A minibinder for a Pyrobaculum iron-sulfur protein

The target is a putative iron-sulfur protein from Pyrobaculum, and the sequence used may be just one domain of it. The site spans a helix, neighboring strands and loops, and the C-terminal tail.

Target sequence: MYRVEVLWHRCRGCPHCEEATPLFKVVETSQGPKAVVRGAKAAVVGSEELYEVLKAQNRCPSGGIVIKPLRPWIIEP

Starting binder, 68 residues: SHYDFSEEFQDYIRKAPPEHDELIMNFMANQIVEHETGEPATKEERDAALARNRADIEAYIAEVRAQS

The predicted pose of the binder on its target:
């Protein structure tokens, strides 16, 4: 399971994420247009949805989409 | 390999078709940046981390696939 978050302070309201997958939409907010994932700033997705959210993350020009595994992981250089 | 990604992510690597590989590598690069800096990666940081770590990332993916 993965937690997906849209960082609104980075989000420019571009259409790229909603064009990549129906999991994302750009909606009007008090801060202007911002992306949401499943209608919220954050959502939990399973492995079957990971490719779709990775496509959106890759297309985001500002690095506004963050994906974190919910299970512990370690990177050792 | 220096990496110890979750068993769930390793399973995704084993089952994913080859066209997912670029996105998998970008995901790993994002995690490397976040580990190093404590903050979510920018696109530029991700690209730089991928370039710097490409051989290690590719080796990890190959190692995971060989263990299945």

Structures and outcomes here are computed, not measured, so every verdict on binding is a prediction drawn from a modeled interface.

At the start, the binder's N-terminal loop lies along target Trp73 to Glu76. Its first two helices cover target Leu50, Tyr51 and Leu54, and the loop after them reaches target Arg10. Each round mutates the current lead, the best binder so far.

Q: Round 1 brings p.Phe5Tyr and p.Leu23Thr. What happens?

A: The pair ranks worse, so the starting design stays. In binder helix 2, Leu23 touches target Tyr51, Leu54, Lys55 and Asn58, while the shorter threonine reaches only Tyr51 and Leu54. In the N-terminal loop, Tyr5 hardly meets target Trp73, which Phe5 rests against. Either loss of packing could be responsible.

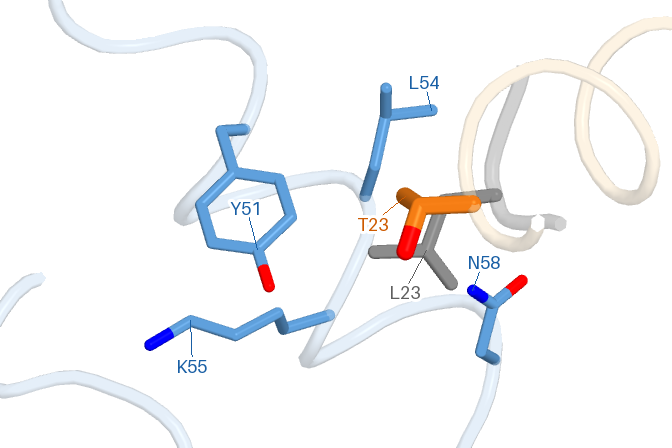
Binder p.Leu23Thr near target Tyr51, Leu54, Lys55 and Asn58, with the old side chain gray, the new one orange and target residues blue. Each close-up shows one of several predicted models, with close polar atoms joined by dashes; the text counts only contacts that most of the models share.

Q: How do p.Pro40Ser and p.Ala41Val fare in round 2?

A: They rank far worse and are dropped. In the current lead, both loop residues hydrogen-bond through their backbones to target Arg10, and Pro40 nestles against target Leu7 and Val66. The mutant cannot be placed reliably on the target, so there are no new contacts to interpret.

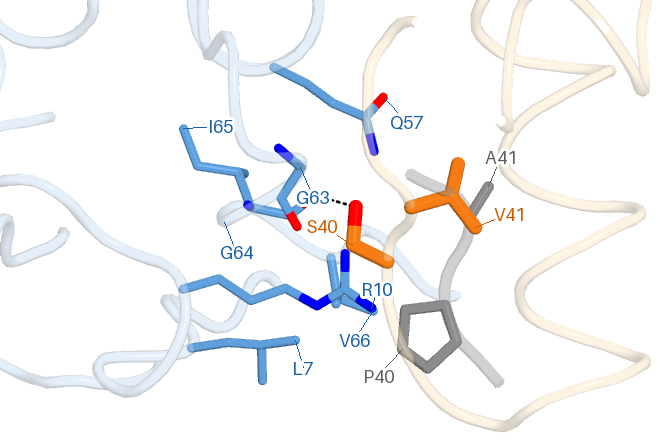
Binder p.Pro40Ser and p.Ala41Val near target Leu7, Arg10 and Val66.

Q: What about p.His2Arg with p.Tyr12Phe, in round 3?

A: The predicted effect is positive, and this becomes the current lead. In helix 1, Tyr12 touches only target Leu50, whereas Phe12 also reaches Tyr51 and Leu54. Shedding the hydroxyl plausibly lets the ring settle into this hydrophobic patch. Arg2 keeps the histidine's backbone hydrogen bond to target Glu76 and may share the credit.

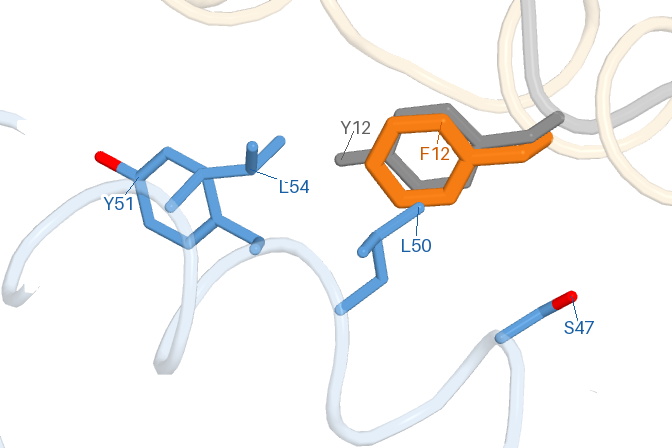
Binder p.Tyr12Phe near target Leu50, Tyr51 and Leu54.

Q: Round 4 tries p.Gln31Tyr and p.Ile32Val. Which way does it go?

A: Computed binding goes down, and neither is kept. From helix 2, Gln31 hydrogen-bonds to the backbone of target Ile67 and touches Pro69 and Trp73. Tyrosine lies against target Trp73 and Ile75 but gives up that bond, a likely cost. Residue 32 only grazes target Ile75 either way.

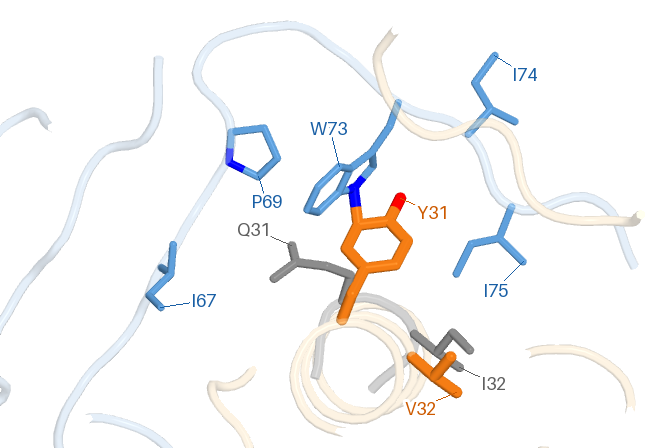
Binder p.Gln31Tyr and p.Ile32Val near target Ile67, Pro69, Trp73 and Ile75.

Q: In round 5, what comes of p.Asp4His and p.Pro40Ser?

A: This design outperforms the current lead in silico and replaces it. His4 retains the backbone pairing with target Ile74 and adds packing and a hydrogen bond with Glu76, an acid that aspartate would tend to repel. Ser40 trades proline's hydrophobic contacts for a hydrogen bond to the backbone of target Gly63, still holding Arg10. Since serine is tolerated here, suspicion for round 2 shifts toward Val41.

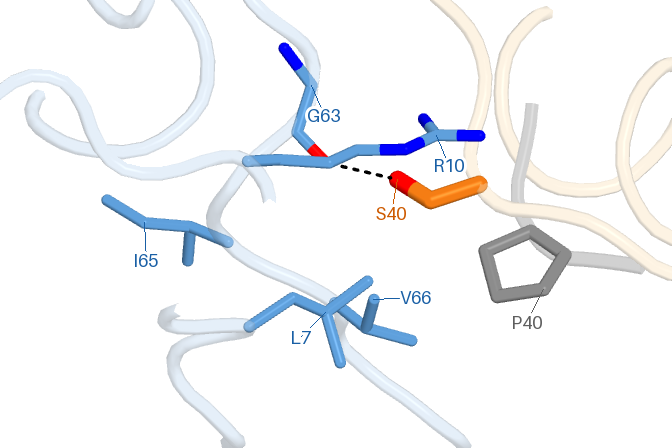
Binder p.Pro40Ser near target Leu7, Arg10, Gly63 and Val66.

Q: And p.Arg2His with p.His4Asp, in round 6?

A: Computed binding falls sharply, and the current lead stands. Both positions revert to their starting residues. Their backbones still pair with target Glu76 and Ile74, but the packing on the tail and the extra hydrogen bonds to Glu76 disappear. Arg2 and His4 evidently matter as a pair, perhaps because they complement that acidic residue.

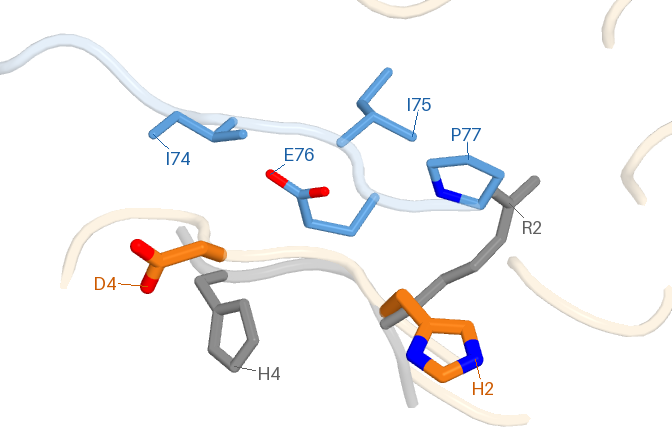
Binder p.Arg2His and p.His4Asp near target Ile74, Ile75 and Glu76.

Q: Round 7 combines p.Phe5Tyr and p.Phe12Tyr. What is the result?

A: The mutant underperforms in silico and is set aside. Tyr5 shifts from target Trp73 to Ile74, and Tyr12 keeps target Leu50 and Leu54 but loses Tyr51. Binder residues 2 and 4 also lose their backbone pairing with the tail. Either added hydroxyl may fit poorly in these largely nonpolar surroundings.

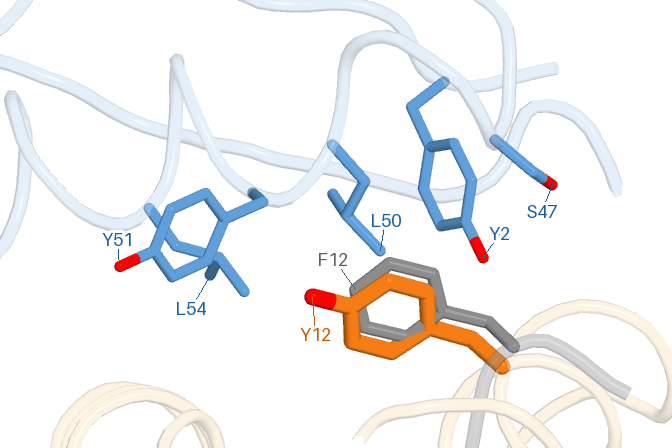
Binder p.Phe12Tyr near target Leu50, Tyr51 and Leu54.

Q: Where do p.His20Lys and p.Ile32Leu land in round 8?

A: They rank far worse and are discarded. In helix 2, Lys20 touches target Tyr51 as histidine does, and Leu32 meets target Ile75 where isoleucine only brushes Trp73. These contacts do not explain the drop, although binder His4 loses its hold on target Glu76.

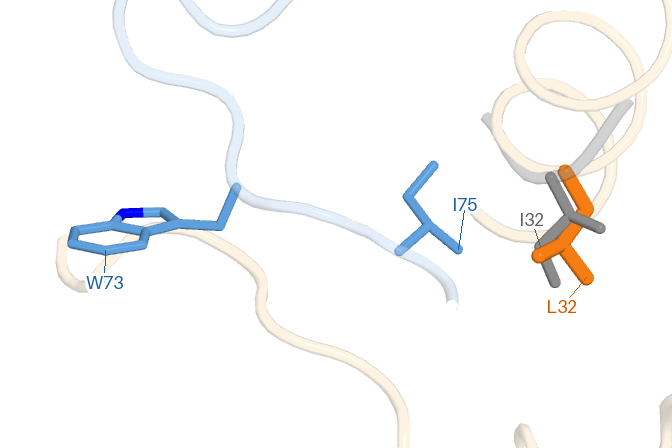
Binder p.Ile32Leu near target Trp73 and Ile75.

Q: What do p.Phe27Gln and p.Ser40Lys do in round 9?

A: They are predicted to diminish binding greatly, so the current lead remains. Phe27, in helix 2, sits among hydrophobic target Leu54, Ile67 and Pro69. Glutamine loses Pro69, touches Trp73 and hydrogen-bonds to target Gln57, probably a poor exchange for the ring. Lys40 regains target Leu7 and Val66 but forfeits the Gly63 bond and brings positive charge near target Lys68.

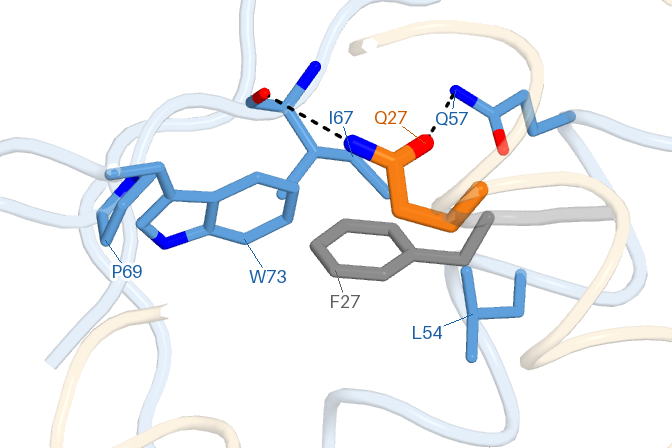
Binder p.Phe27Gln near target Leu54, Gln57, Ile67, Pro69 and Trp73.

Q: Round 10 introduces p.Arg2Ser and p.Phe12Asn. What follows?

A: The predicted effect is strongly negative, and both are dropped. Ser2 keeps only the backbone pairing with target Glu76. Asn12 hydrogen-bonds to target Tyr2, Ser47 and Tyr51, but of the ring's packing partners it retains just Leu50. Polar groups must shed water to form such bonds, which may be why they fail to compensate.

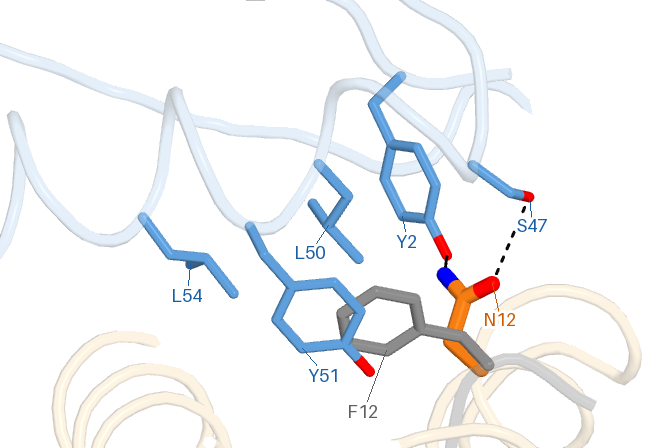
Binder p.Phe12Asn near target Tyr2, Ser47, Leu50, Tyr51 and Leu54.

Q: How does round 11 turn out, with p.Ser6Lys and p.Glu39Met?

A: It ranks far worse, and nothing is carried forward. Both residues sit in loops. Glu39 forms a salt bridge with target Arg10, while uncharged methionine finds no lasting partner. Lys6 adds contact with target Trp73 but places a positive charge beside target Arg71, which Ser6 already touches. Both changes look electrostatically unfavorable.

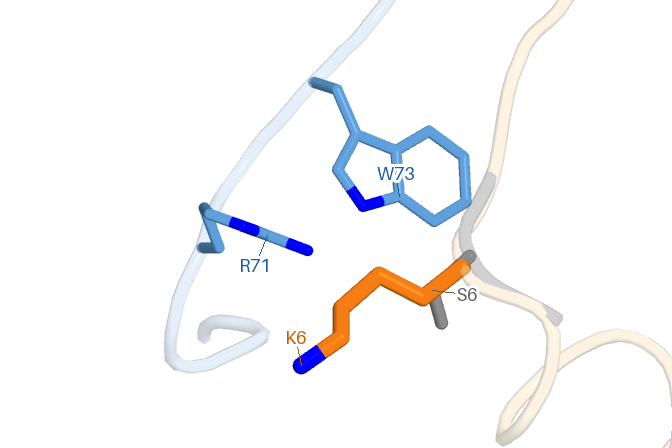
Binder p.Ser6Lys near target Arg71 and Trp73.

Q: Round 12 makes p.Tyr3Phe and p.Arg65Lys. What is the verdict?

A: Computed binding goes up, giving a new current lead. Residue 3 leans on target Ile75 before and after, and residue 65, in helix 3, stays clear of the target. Binder His35 gains a hydrogen bond to the Ile75 backbone. Phenylalanine may better suit an aliphatic neighbor, but the contacts offer little explanation.

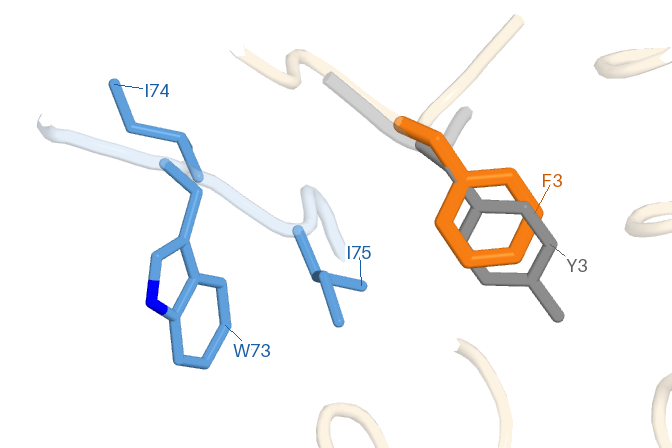
Binder p.Tyr3Phe near target Trp73, Ile74 and Ile75.

Q: What of p.Phe12Leu and p.Arg46Tyr in round 13?

A: The pair underperforms badly in silico and is not kept. Leu12 holds target Ser47, Leu50 and Tyr51, adding a backbone hydrogen bond to Tyr51, but misses Leu54. Nearby, binder Phe9 loses target Tyr2 and Leu50. Residue 46, in helix 3, merely skims the target in either form, so disturbed packing along helix 1 seems the likelier cause.

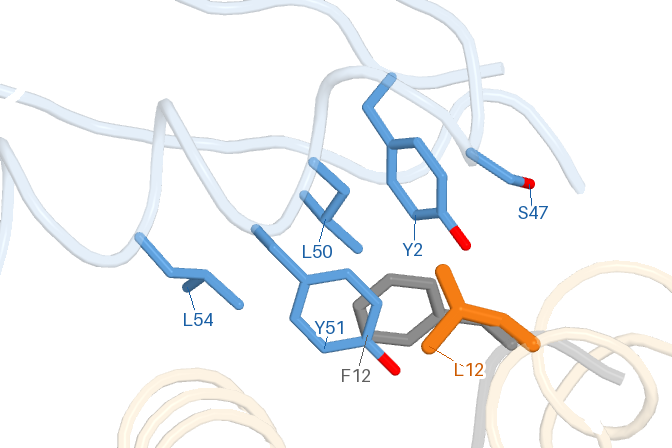
Binder p.Phe12Leu near target Ser47, Leu50, Tyr51 and Leu54.

Q: Round 14 offers p.Phe9His and p.Asn30Ser. How does it compare?

A: It ranks about the same, and the current lead is retained. In helix 1, His9 swaps phenylalanine's packing against target Tyr2 and Leu50 for a hydrogen bond to Tyr2. In helix 2, Ser30 loses asparagine's bond to target Gln57. Gains elsewhere, including a salt bridge from binder Glu39 to target Arg10, may offset the losses.

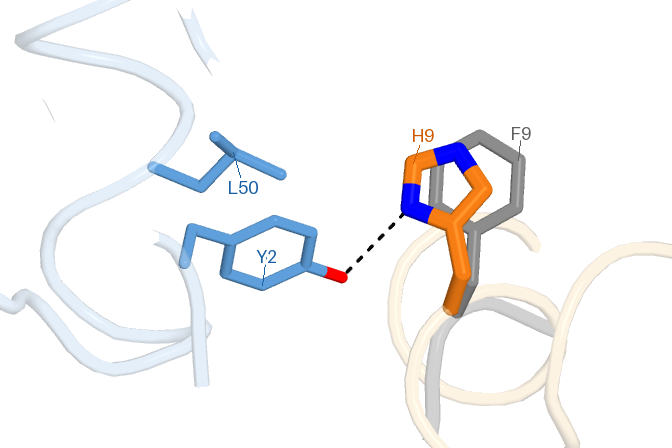
Binder p.Phe9His near target Tyr2 and Leu50.

Q: In round 15, what happens with p.Phe12Lys and p.Glu34Lys?

A: Computed binding drops steeply, and both are rejected. Lys12 hydrogen-bonds to target Ser47 and Tyr51 but loses Leu54, and it brings charge into a hydrophobic patch. In helix 2, Glu34 forms a salt bridge with target Lys68, whereas Lys34 makes no stable contact, as expected between like charges.

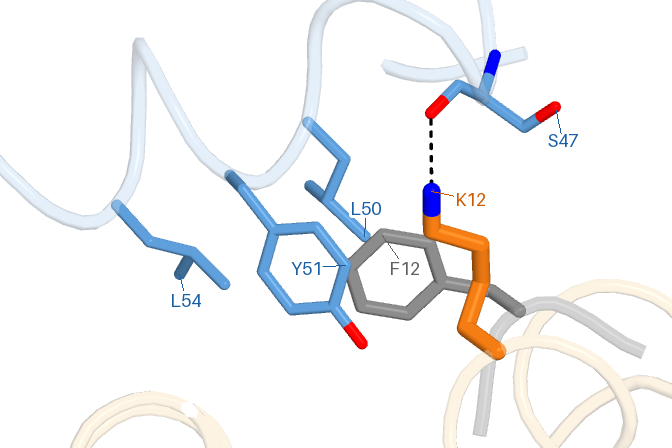
Binder p.Phe12Lys near target Ser47, Leu50, Tyr51 and Leu54.

Q: Round 16 pairs p.Arg2Lys with p.Phe12Leu. How does that do?

A: It ranks far worse, leaving the current lead in place. Lys2 keeps the backbone pairing with target Glu76 but loses arginine's additional bond and shifts toward Pro77. Leu12 again misses target Leu54, and binder Phe9 again loses its packing. Recurring with a different partner mutation, this pattern suggests that hydrophobicity alone is not enough at position 12.

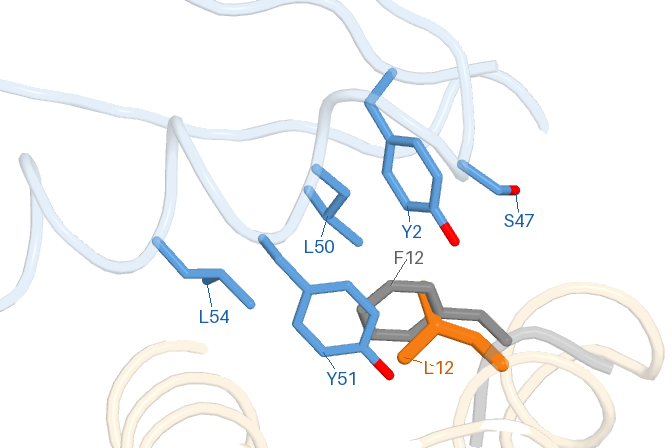
Binder p.Phe12Leu near target Tyr2, Ser47, Leu50, Tyr51 and Leu54.

Q: What do p.Phe3Tyr and p.Phe5Ile yield in round 17?

A: They are predicted to diminish binding and are left behind. Residue 3 still touches target Ile75, and residue 5 still touches target Trp73. Isoleucine may match the flat indole less well than a ring does, and the result fits round 12's hint in favor of Phe3, but neither effect is isolated.

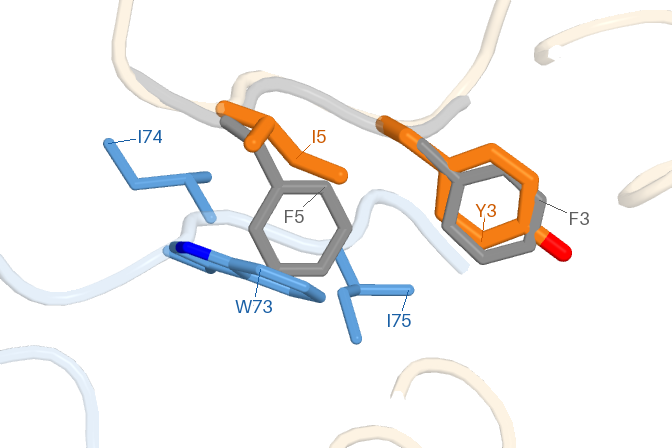
Binder p.Phe3Tyr and p.Phe5Ile near target Trp73 and Ile75.

Q: And round 18, with p.His20Arg and p.Asn26Gly?

A: Computed binding is essentially unchanged, so the current lead stays. Arg20 takes over histidine's contact with target Tyr51. Gly26, also in helix 2, has no side chain to keep asparagine's hydrogen bond to target Asn58. That bond appears dispensable, unless the arginine makes up for it.

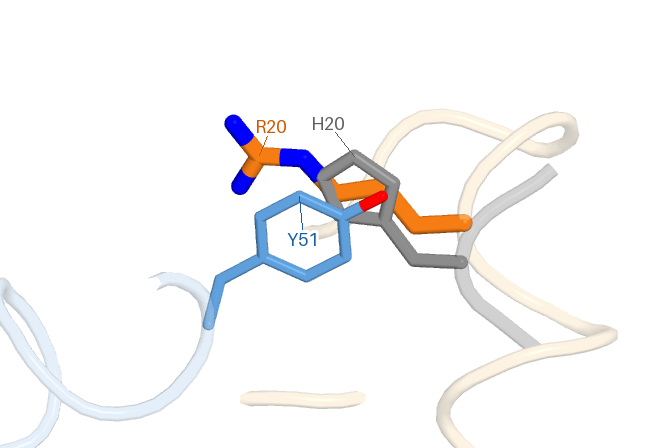
Binder p.His20Arg beside target Tyr51.

Q: Round 19 tests p.Phe9Tyr and p.Ile32Val. What is the outcome?

A: The pair is predicted to boost binding and becomes the current lead. Tyr9 touches target Tyr2 and Leu50 just as phenylalanine does, and Val32 draws back from target Ile75. Binder Phe12 even loses target Leu54, so that contact is not essential in itself. The contacts leave the gain unexplained.

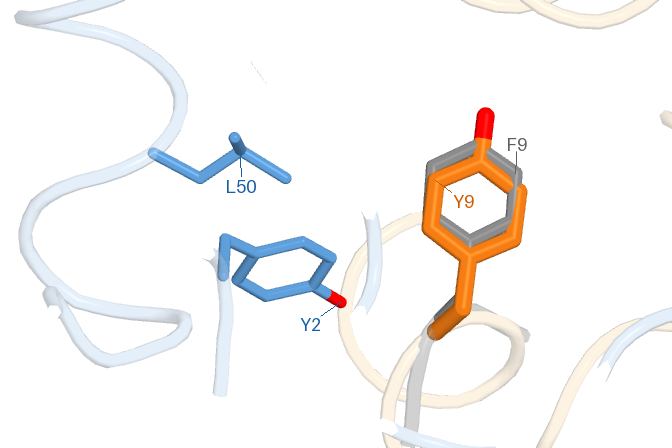
Binder p.Phe9Tyr near target Tyr2 and Leu50.

The round 19 design is the best overall. It ranks far better than the start and has a confidently modeled interface. It carries p.His2Arg, p.Tyr3Phe, p.Asp4His, p.Phe9Tyr, p.Tyr12Phe, p.Ile32Val, p.Pro40Ser and p.Arg65Lys.

Final binder: SRFHFSEEYQDFIRKAPPEHDELIMNFMANQVVEHETGESATKEERDAALARNRADIEAYIAEVKAQS

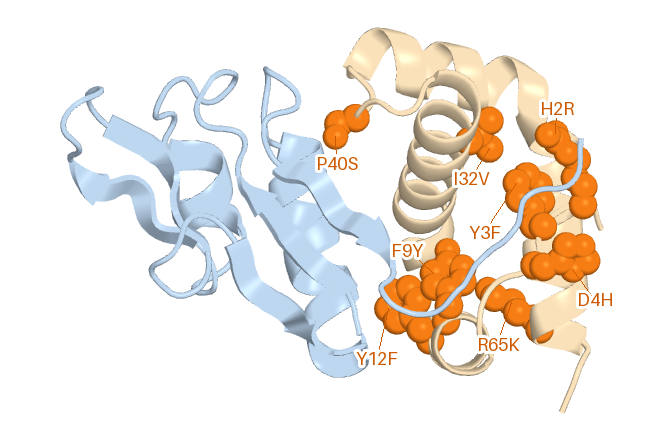
The whole final complex, with the target pale blue, the binder pale orange and side chains that differ from the start as orange spheres.

What does this target want? Because mutations come in pairs, preferences at single positions are inferences. Along the target's tail, the predictions favor a loop that pairs its backbone with Ile74 and Glu76, using binder Arg2 and His4 beside the acid, Phe3 against Ile75 and Phe5 against Trp73.

On the hydrophobic face around target Leu50, Tyr51 and Leu54, they favor binder Phe12, since every design that replaces it ranks worse. Tyr9, Leu23 and Phe27 supply the surrounding aromatic and aliphatic packing. Around the edge, they favor binder Gln31 bonding to the backbone of target Ile67, acidic residues at 34 and 39 for target Lys68 and Arg10, and Ser40 and Ala41 presenting their backbones to Arg10. Binder positions 20, 26 and 30 look more forgiving.

The predictions argue against small polar or charged replacements for binder Phe12 and Phe27, tyrosine at 5, valine at 41, and lysine facing target Lys68 or Arg71.